Designing an antibody Fv against YybR

The surface this binder covers on YybR, a putative bacterial HTH-type transcriptional regulator, is mostly helical. Two stretches of the chain come together there, mixing aromatic and aliphatic side chains with polar ones.

Target sequence: MKPTNAIQAQPTIFCPVNTTLDIIGGKWKALIIYHLINGTQRFNSLQRSMAGITQRMLTLQLRELEADGLIHREVYPVIPPKVEYSLTAFGRTLLPVIYAMHAWGVAYREECERIQSTKTHE

Starting design: VH: QITLKESGPTLVKPTQTLTLTCTFSGFSLNDPFISISWIRQPPGKALEWLALIFYNDGTRNNPSLKSRLTVTKDTSKNQVVLTMTNMDPVDTATYYCARGYRPYNYDYWGQGTLVTVSS VL: DIQMTQSPSSLSTSVGDRVTITCRASQGIYAFLAWYQQKPGKAPKLLIYEASNLQSGVASRFSGSGSGTDFTFTISSLQPEDVATYFCQQTLELPTTFGQGTKLEIK

Backbone model:
């Protein structure tokens, strides 16, 4: 009745790359960090910088980044309330990762252009 | 070719307002990796960061000088302007504008302009 | 504000010697530290960013190391053109802050 041997699937126990993807994976989180590099931003400023993100999605992304200790949300007691987002000190340690992602994206576009140029001369 | 150049008065009287212009070329402030900072150096002393400006009209001022500093930009002229109020002889320094990358590493600097504050 | 303390304040040594300058941050800054060279009457020149990365176009005799609060800048073999003031900068947070500098001279 029972299988004679269950090949034990190695649990995905730990991969540092997977840890990084769990924290900043998806379309938006790395872009949010990218737009916070030089300083604080308000919600609407972030939303305008990222074409296609909804208010609901941005709210969720910011909440998750805050819960992971990567950004800080500051509320100023003025009228109307002023809310700003910034990278925490630990959050800033992701900047070399963001820079590498950007550099690779540039290199990828250049490679795609090289391939397209070769095809059009056939 | 990336360049920055400071311009403005070299002599200012105490209590007057200093206005300095940084004219830059070869890069854009639309890149979130990039900023322009104003940094000063009193004769024989350490550099002191004053303020920066980045994309989306974002600015930050050194808290120790916050109420005295305003930074604006004119993207049509590739210019950043520093305004510093109530000048005092201790503000005598060489004033630089510099490009910040990643984000506060200053890889390109203007030549600097010495501003002397005296009667 | 994060204070940067640099030592020594001045150094006189011979061409070909190894030069070591240290920089200490008043709190942990991870690897967010830069090193600059400044010659009299000139703007600073970025040599090292993020503690150990050599800026493009900078000679390989310059190097940096460290993390946290303690950082070291090294010139492996001093050249005559290296006479200058050298200083560190924390790049973690604003206001970004600079060391007082080390004046390097040749005997």
């Amino acid at each position: 009745m029972k299988p004679t041997n269950a090949i034990q699937a190695q649990p995905t126990i730990f991969c540092p790359v997977n840890t990084t993807l769990d924290i900043i994976g998806g379309k938006w989180k790395a872009l949010i960090i990218y737009h916070l590099i030089n300083g604080t931003q308000r919600f609407n400023s972030l939303q305008r910088s990222m074409a296609g993100i909804t208010q609901r999605m941005l709210t969720l992304q910011l909440r998750e980044l805050e819960a992971d200790g990567l950004i800080h949300r500051e509320v100023y007691p003025v009228i109307p309330p002023k809310v700003e987002y910034s990278l925490t000190a630990f959050g800033r340690t992701l900047l070399p990762v963001i820079y590498a992602m950007h550099a690779w994206g540039v290199a990828y576009r250049e490679e795609c252009e090289r391939i397209q140029s070769t095809k059009t001369h056939e | 070719q990336i360049t920055l150049k400071e311009s403005g008065p070299t002599l200012v009287k105490p209590t007057q307002t200093l206005t300095l212009t940084c004219t830059f070329s070869g890069f854009s402030l639309n890149d979130p990796f990039i900023s322009i900072s104003w940094i000063r150096q009193p004769p024989g002393k350490a550099l002191e960061w004053l303020a920066l400006i980045f994309y989306n009209d974002g600015t930050r001022n050194n808290p120790s000088l916050k109420s005295r500093l305003t930074v604006t930009k004119d993207t049509s002229k590739n210019q950043v302007v520093l305004t510093m109020t109530n000048m005092d002889p201790v503000d005598t320094a060489t004033y630089y504008c510099a490009r910040g990358y990643r984000p506060y590493n200053y890889d390109y600097w203007g030549q600097g302009t010495l501003v002397t504050v005296s009667s | 504000d994060i204070q940067m303390t640099q030592s020594p304040s001045s150094l006189s040594t011979s061409v070909g010697d190894r030069v070591t300058i240290t920089c200490r941050a008043s709190q942990g800054i991870y690897a967010f530290l830069a090193w600059y060279q400044q010659k009299p009457g000139k703007a600073p020149k970025l040599l090292i960013y993020e503690a150990s990365n050599l800026q493009s176009g900078v000679a390989s005799r310059f190097s940096g190391s460290g993390s946290g609060t303690d950082f070291t800048f090294t010139i492996s073999s001093l050249q005559p053109e290296d006479v200058a003031t050298y200083f560190c900068q924390q790049t973690l947070e604003l206001p970004t802050t600079f060391g007082q500098g080390t004046k390097l001279e040749i005997k």

None of these binders has been made or tested, and both structures and binding effects are predictions. Binder residues are marked heavy or light, and unmarked residues belong to the target. Numbering runs sequentially along each chain, without an antibody numbering scheme. Each step modifies the current lead, initially the starting design, and is compared with it.

What does heavy R60→G + heavy Y104→D do, when the arginine hydrogen-bonds to target T40 and the tyrosine bonds to the N38 backbone and rests against R92? The pair is predicted to be harmless but no improvement, so it is not kept. Glycine makes no steady contact, aspartate forms a salt bridge with R92, and the light T91 backbone gains a hydrogen bond to R92. These gains may offset the losses.

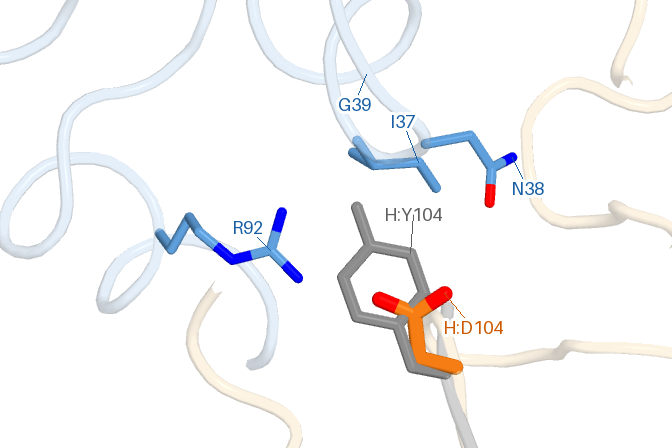
Heavy Y104→D is shown with target I37, N38, G39 and R92, with the old side chain gray, the new one orange and target residues blue. Throughout, dashed lines are the polar contacts of just the one model drawn; only those that persist from model to model count as bonds in the text.

Heavy L52 grazes N38, and heavy R102 lies against Y99. How does heavy L52→G + heavy R102→E fare? It comes out behind in the prediction, with no reliable placement on the target. Glutamate may cover the Y99 ring less well than arginine, or glycine may leave neighboring binder residues unsupported.

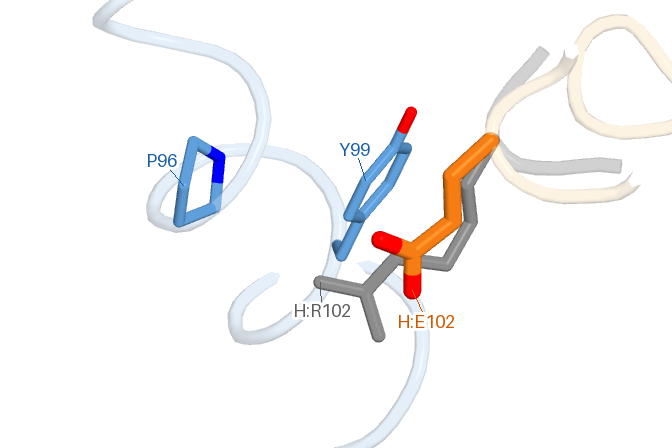
Heavy R102→E appears beside target P96 and Y99.

Heavy Y55 packs against H35 and hydrogen-bonds to H35 and Q41, while light F32 contacts R92 and T93. What follows from heavy Y55→H + light F32→H? The variant is a far poorer predicted binder, and its position is uncertain. Histidine's smaller, more polar ring may fill either site poorly.

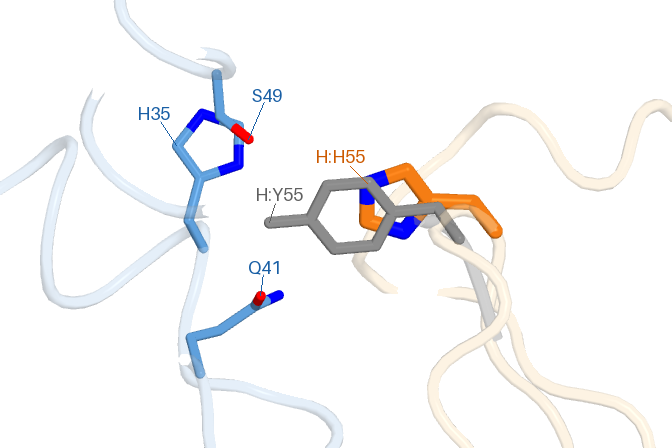
Heavy Y55→H is overlaid on the earlier design's pose, near target H35, Q41 and S49.

What about heavy R102→S + light F32→W, replacing the arginine on Y99 and the phenylalanine on R92 and T93? The predicted effect is strongly negative, and no dependable complex emerges. Serine may be too short to cover Y99, and tryptophan may be too bulky for its site.

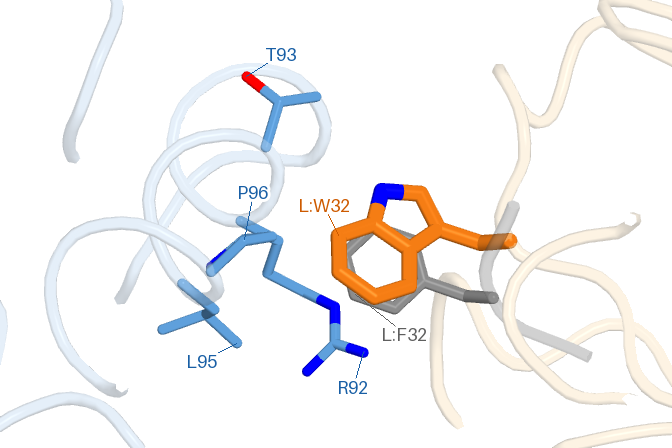
Light F32→W is drawn with target R92, T93, L95 and P96.

How does heavy S35→Q + light F32→W compare, altering a serine that hydrogen-bonds to N38 along with that same phenylalanine? By the model, it is much less likely to bind, and its contacts cannot be assigned. Every variant replacing light F32 falls far behind, which suggests that phenylalanine fits closely here, although it is never replaced alone.

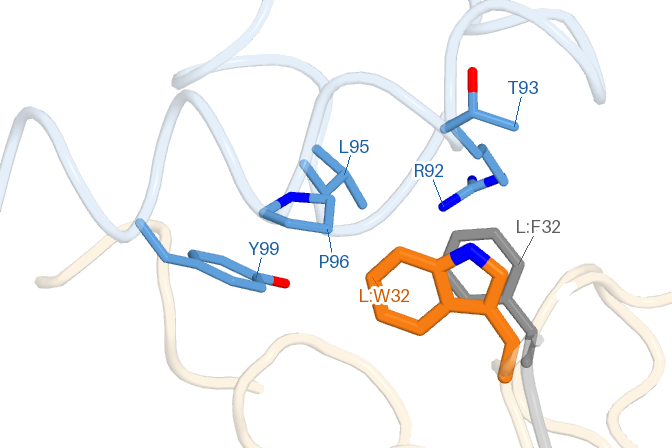
Light F32→W appears with target R92, T93, L95, P96 and Y99.

In the first heavy-chain binding loop, heavy D31 brushes Y34, while heavy P32 packs against Y34 and H35 and bonds to N38 through its backbone. What does heavy D31→N + heavy P32→L bring? It comes out ahead in the prediction and becomes the current lead. Asparagine packs against H102, and leucine keeps proline's contacts while adding a backbone hydrogen bond to Y34. Unlike proline, leucine has a backbone NH to donate, which may explain part of the gain. Elsewhere, heavy R60 gains a bond to the N38 backbone, while heavy I34 loses its bond to N38, heavy Y55 its bond to the H35 backbone, and heavy F54 its contact with G39.

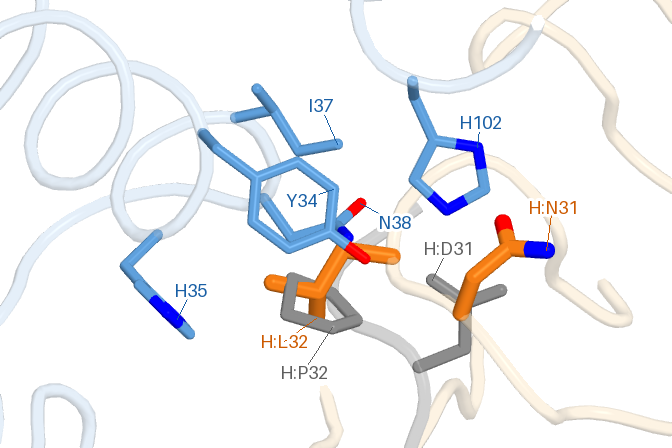
Heavy P32→L and heavy D31→N are shown with target Y34, H35, I37, N38 and H102.

Heavy L32 now sits against Y34 and H35, and heavy Y101 both packs against and hydrogen-bonds to Y99. What is the effect of heavy L32→F + heavy Y101→F? The step is predicted to be very harmful, leaving no trustworthy arrangement of the complex. A rigid ring may crowd the space leucine occupies, though the loss of the tyrosine hydroxyl cannot be judged separately.

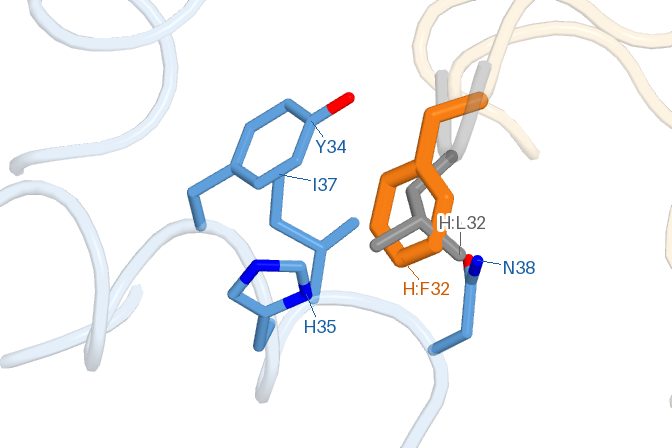
Heavy L32→F is drawn beside target Y34, H35, I37 and N38.

Where does heavy F54→R + heavy Y104→F land, given that the original phenylalanine contacts N38 and the tyrosine now hydrogen-bonds to the I37 backbone? It lands far behind in the prediction, without a settled position on the target. Possible costs are a charge at a packing site and removal of the hydroxyl that reaches the target backbone.

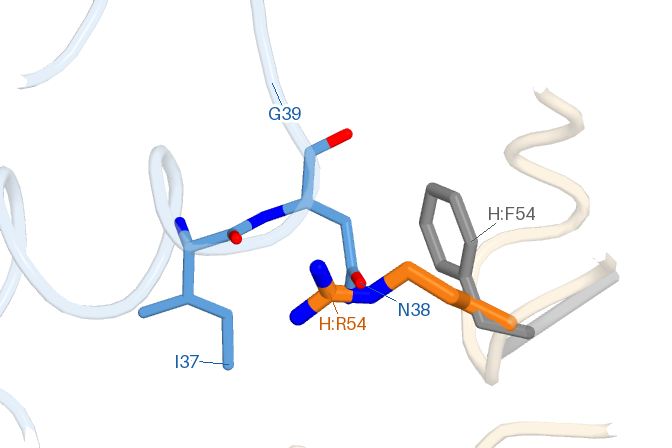
Heavy F54→R is superimposed on the earlier design's pose, with target I37, N38 and G39.

In the third heavy-chain loop, heavy P103 lightly touches I37, N38, R92 and L95, next to the tyrosine bonded to I37. What happens with heavy P103→H + heavy Y104→Q? The result is a poorer predicted binder. Histidine packs against and hydrogen-bonds to Y99, while glutamine only skims N38. Heavy Y101 loses its hold on Y99 and heavy N31 leaves H102, so the new contacts seem to come at the expense of existing ones.

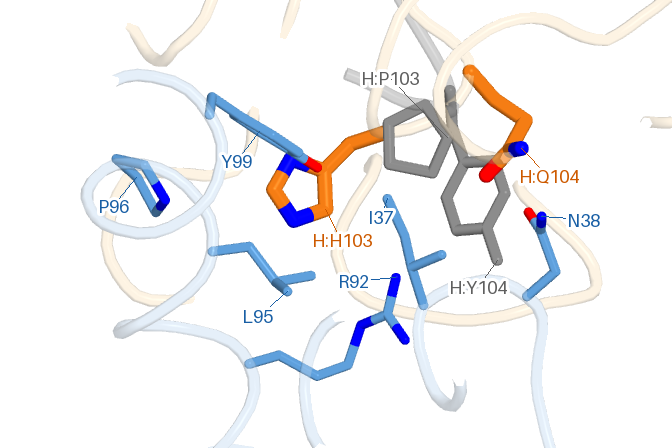
Heavy P103→H and heavy Y104→Q appear with target I37, N38, R92, L95, P96 and Y99.

And heavy P103→K + light Y30→Q, which replaces that lightly touching proline and a tyrosine lying across A89, F90 and T93? Binding is far less likely by the model, which cannot place this variant reliably. Losing proline may loosen the loop, and glutamine probably cannot match the ring's broad packing surface.

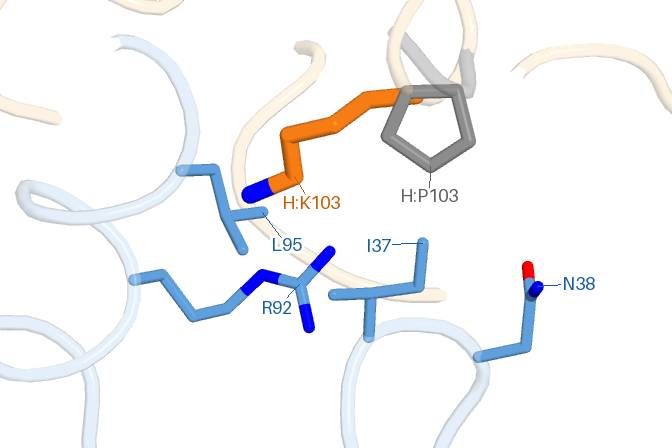
Heavy P103→K is laid over the earlier design's pose, near target I37, N38, R92 and L95.

Heavy Y101 and heavy R102 both rest on Y99, the tyrosine with a hydrogen bond as well. How does heavy Y101→F + heavy R102→S turn out? Its predicted effect is negative. Phenylalanine holds no steady contact, and serine merely brushes L95, P96 and Y99. Heavy-chain contacts rearrange around I37 and N38, while light Y30 loses A89 and light F32 loses R92. Uncovering Y99 at both positions is a plausible cause.

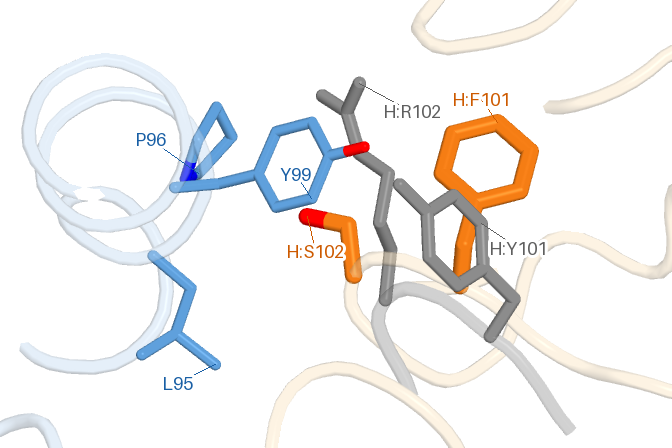
Heavy R102→S and heavy Y101→F are shown beside target L95, P96 and Y99.

What comes of heavy L32→R + heavy Y104→F, exchanging the leucine on Y34 and H35 and the tyrosine bonded to the I37 backbone? This is a much poorer predicted binder, with no clear binding geometry. Arginine may suit the aromatic patch less well than leucine, and phenylalanine cannot make a side-chain hydrogen bond.

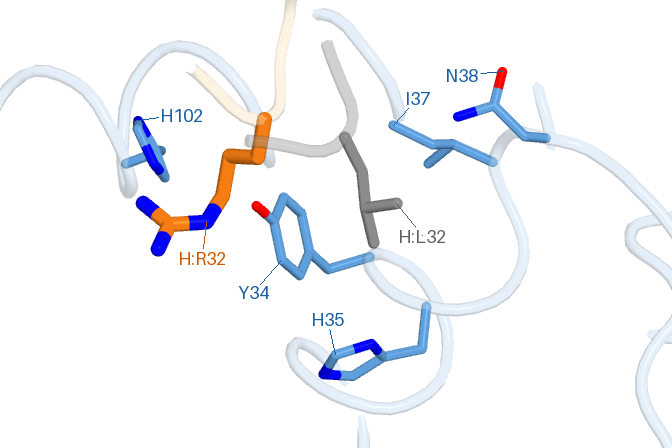
Heavy L32→R is overlaid on the earlier design's pose, with target Y34, H35, I37, N38 and H102.

Heavy S35 has no steady target contact in the current lead, whereas heavy Y101 packs against and bonds to Y99. What does heavy S35→N + heavy Y101→V do? The pair is predicted to be helpful, and both replacements are carried forward. Neither new residue touches the target consistently, but light F32 gains packing against P96. The contacts do not readily explain the improvement, though they suggest that the tyrosine's bond to Y99 is dispensable.

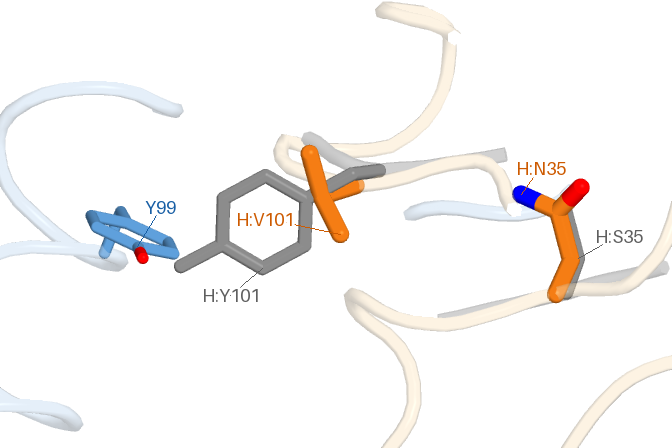
Heavy Y101→V and heavy S35→N are drawn with target Y99.

With heavy N31 against H102 and light E50 just reaching P96, how does heavy N31→L + light E50→V perform? It comes out far behind in the prediction, and its interface is unresolved. Both replacements trade polar groups for hydrocarbon, which may be unfavorable if these sites stay partly exposed to water.

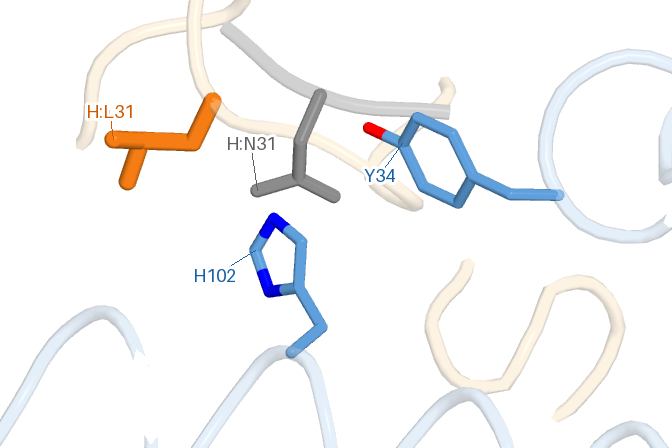
Heavy N31→L is superimposed on the earlier design's pose, beside target Y34 and H102.

What does heavy L32→R + heavy Y104→F do on the current lead, where leucine retains its contacts with Y34, H35 and N38 but tyrosine only grazes I37, N38 and R92? Again it is predicted to be very harmful. Arginine keeps leucine's contacts and adds packing against I37 and hydrogen bonds to H35, while phenylalanine just brushes R92. These contacts do not explain the decline. Partly burying a charge may cost more than the added bonds return.

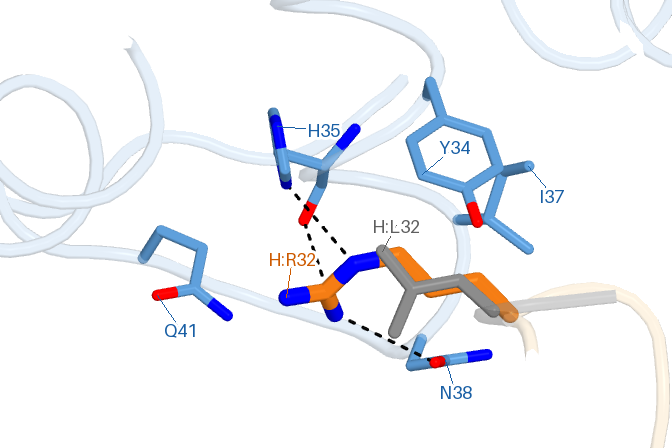
Heavy L32→R appears with target Y34, H35, I37, N38 and Q41.

Neither heavy I34 nor light A31 has a steady target contact. What results from heavy I34→E + light A31→K? The variant is a better predicted binder and becomes the current lead. The new side chains also lack steady contacts, but heavy L32 gains packing against I37 and N38, and heavy F54 against I37. Heavy L32 and heavy R60 lose their hydrogen bonds to N38, and light Y30 leaves A89. The benefit may be indirect, through a shift in how the loops sit.

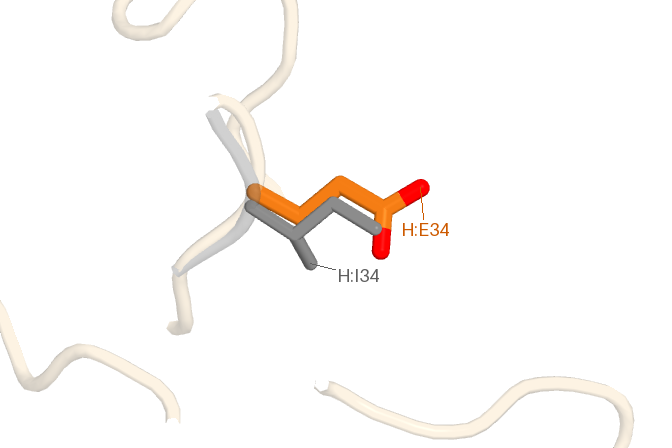
Heavy I34→E is shown with no target residue close enough to be drawn.

This design is the best overall, far ahead of the start in the prediction and with a confidently modelled interface. It carries heavy D31→N + heavy P32→L + heavy I34→E + heavy S35→N + heavy Y101→V + light A31→K.

Final design: VH: QITLKESGPTLVKPTQTLTLTCTFSGFSLNNLFENISWIRQPPGKALEWLALIFYNDGTRNNPSLKSRLTVTKDTSKNQVVLTMTNMDPVDTATYYCARGVRPYNYDYWGQGTLVTVSS VL: DIQMTQSPSSLSTSVGDRVTITCRASQGIYKFLAWYQQKPGKAPKLLIYEASNLQSGVASRFSGSGSGTDFTFTISSLQPEDVATYFCQQTLELPTTFGQGTKLEIK

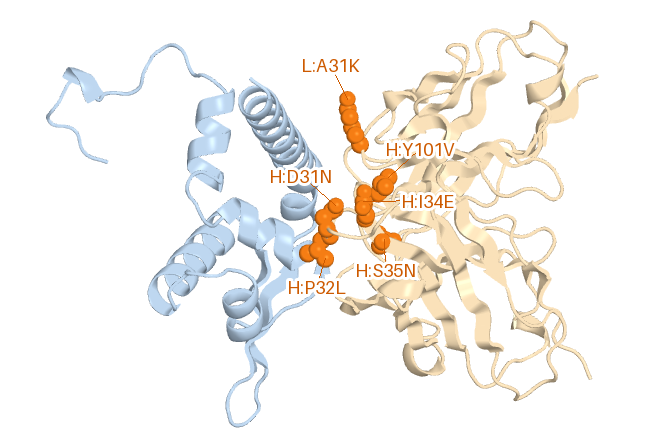
The whole final complex is shown with the target pale blue, the binder pale orange and side chains that differ from the start as orange spheres.

The predictions favor a binder that covers target Y34, H35, I37 and N38 with hydrophobic side chains. Heavy L32, heavy F33, heavy F54 and heavy P103 share this job, with heavy F33, never varied, also reaching I98, Y99 and H102. Beside them, the favored residues are a neutral polar heavy N31 against H102 and a long heavy R102 across Y99. The rings of light Y30 and light F32 cover F90, T93 and P96, and light E50 also meets P96. Target R92 takes polar partners: the light L92 backbone and a salt bridge from light E93.

Because replacements come in pairs, advice about single positions is an inference. The predictions disfavor arginine or phenylalanine in place of heavy L32, phenylalanine in place of heavy Y104, shortening heavy R102, and replacing heavy P103 or the interface rings of the light chain. They also disfavor putting a charge at heavy F54 or making heavy N31 and light E50 hydrophobic. They favor preserving the packed interface while varying nearby loop positions, including those that do not touch the target.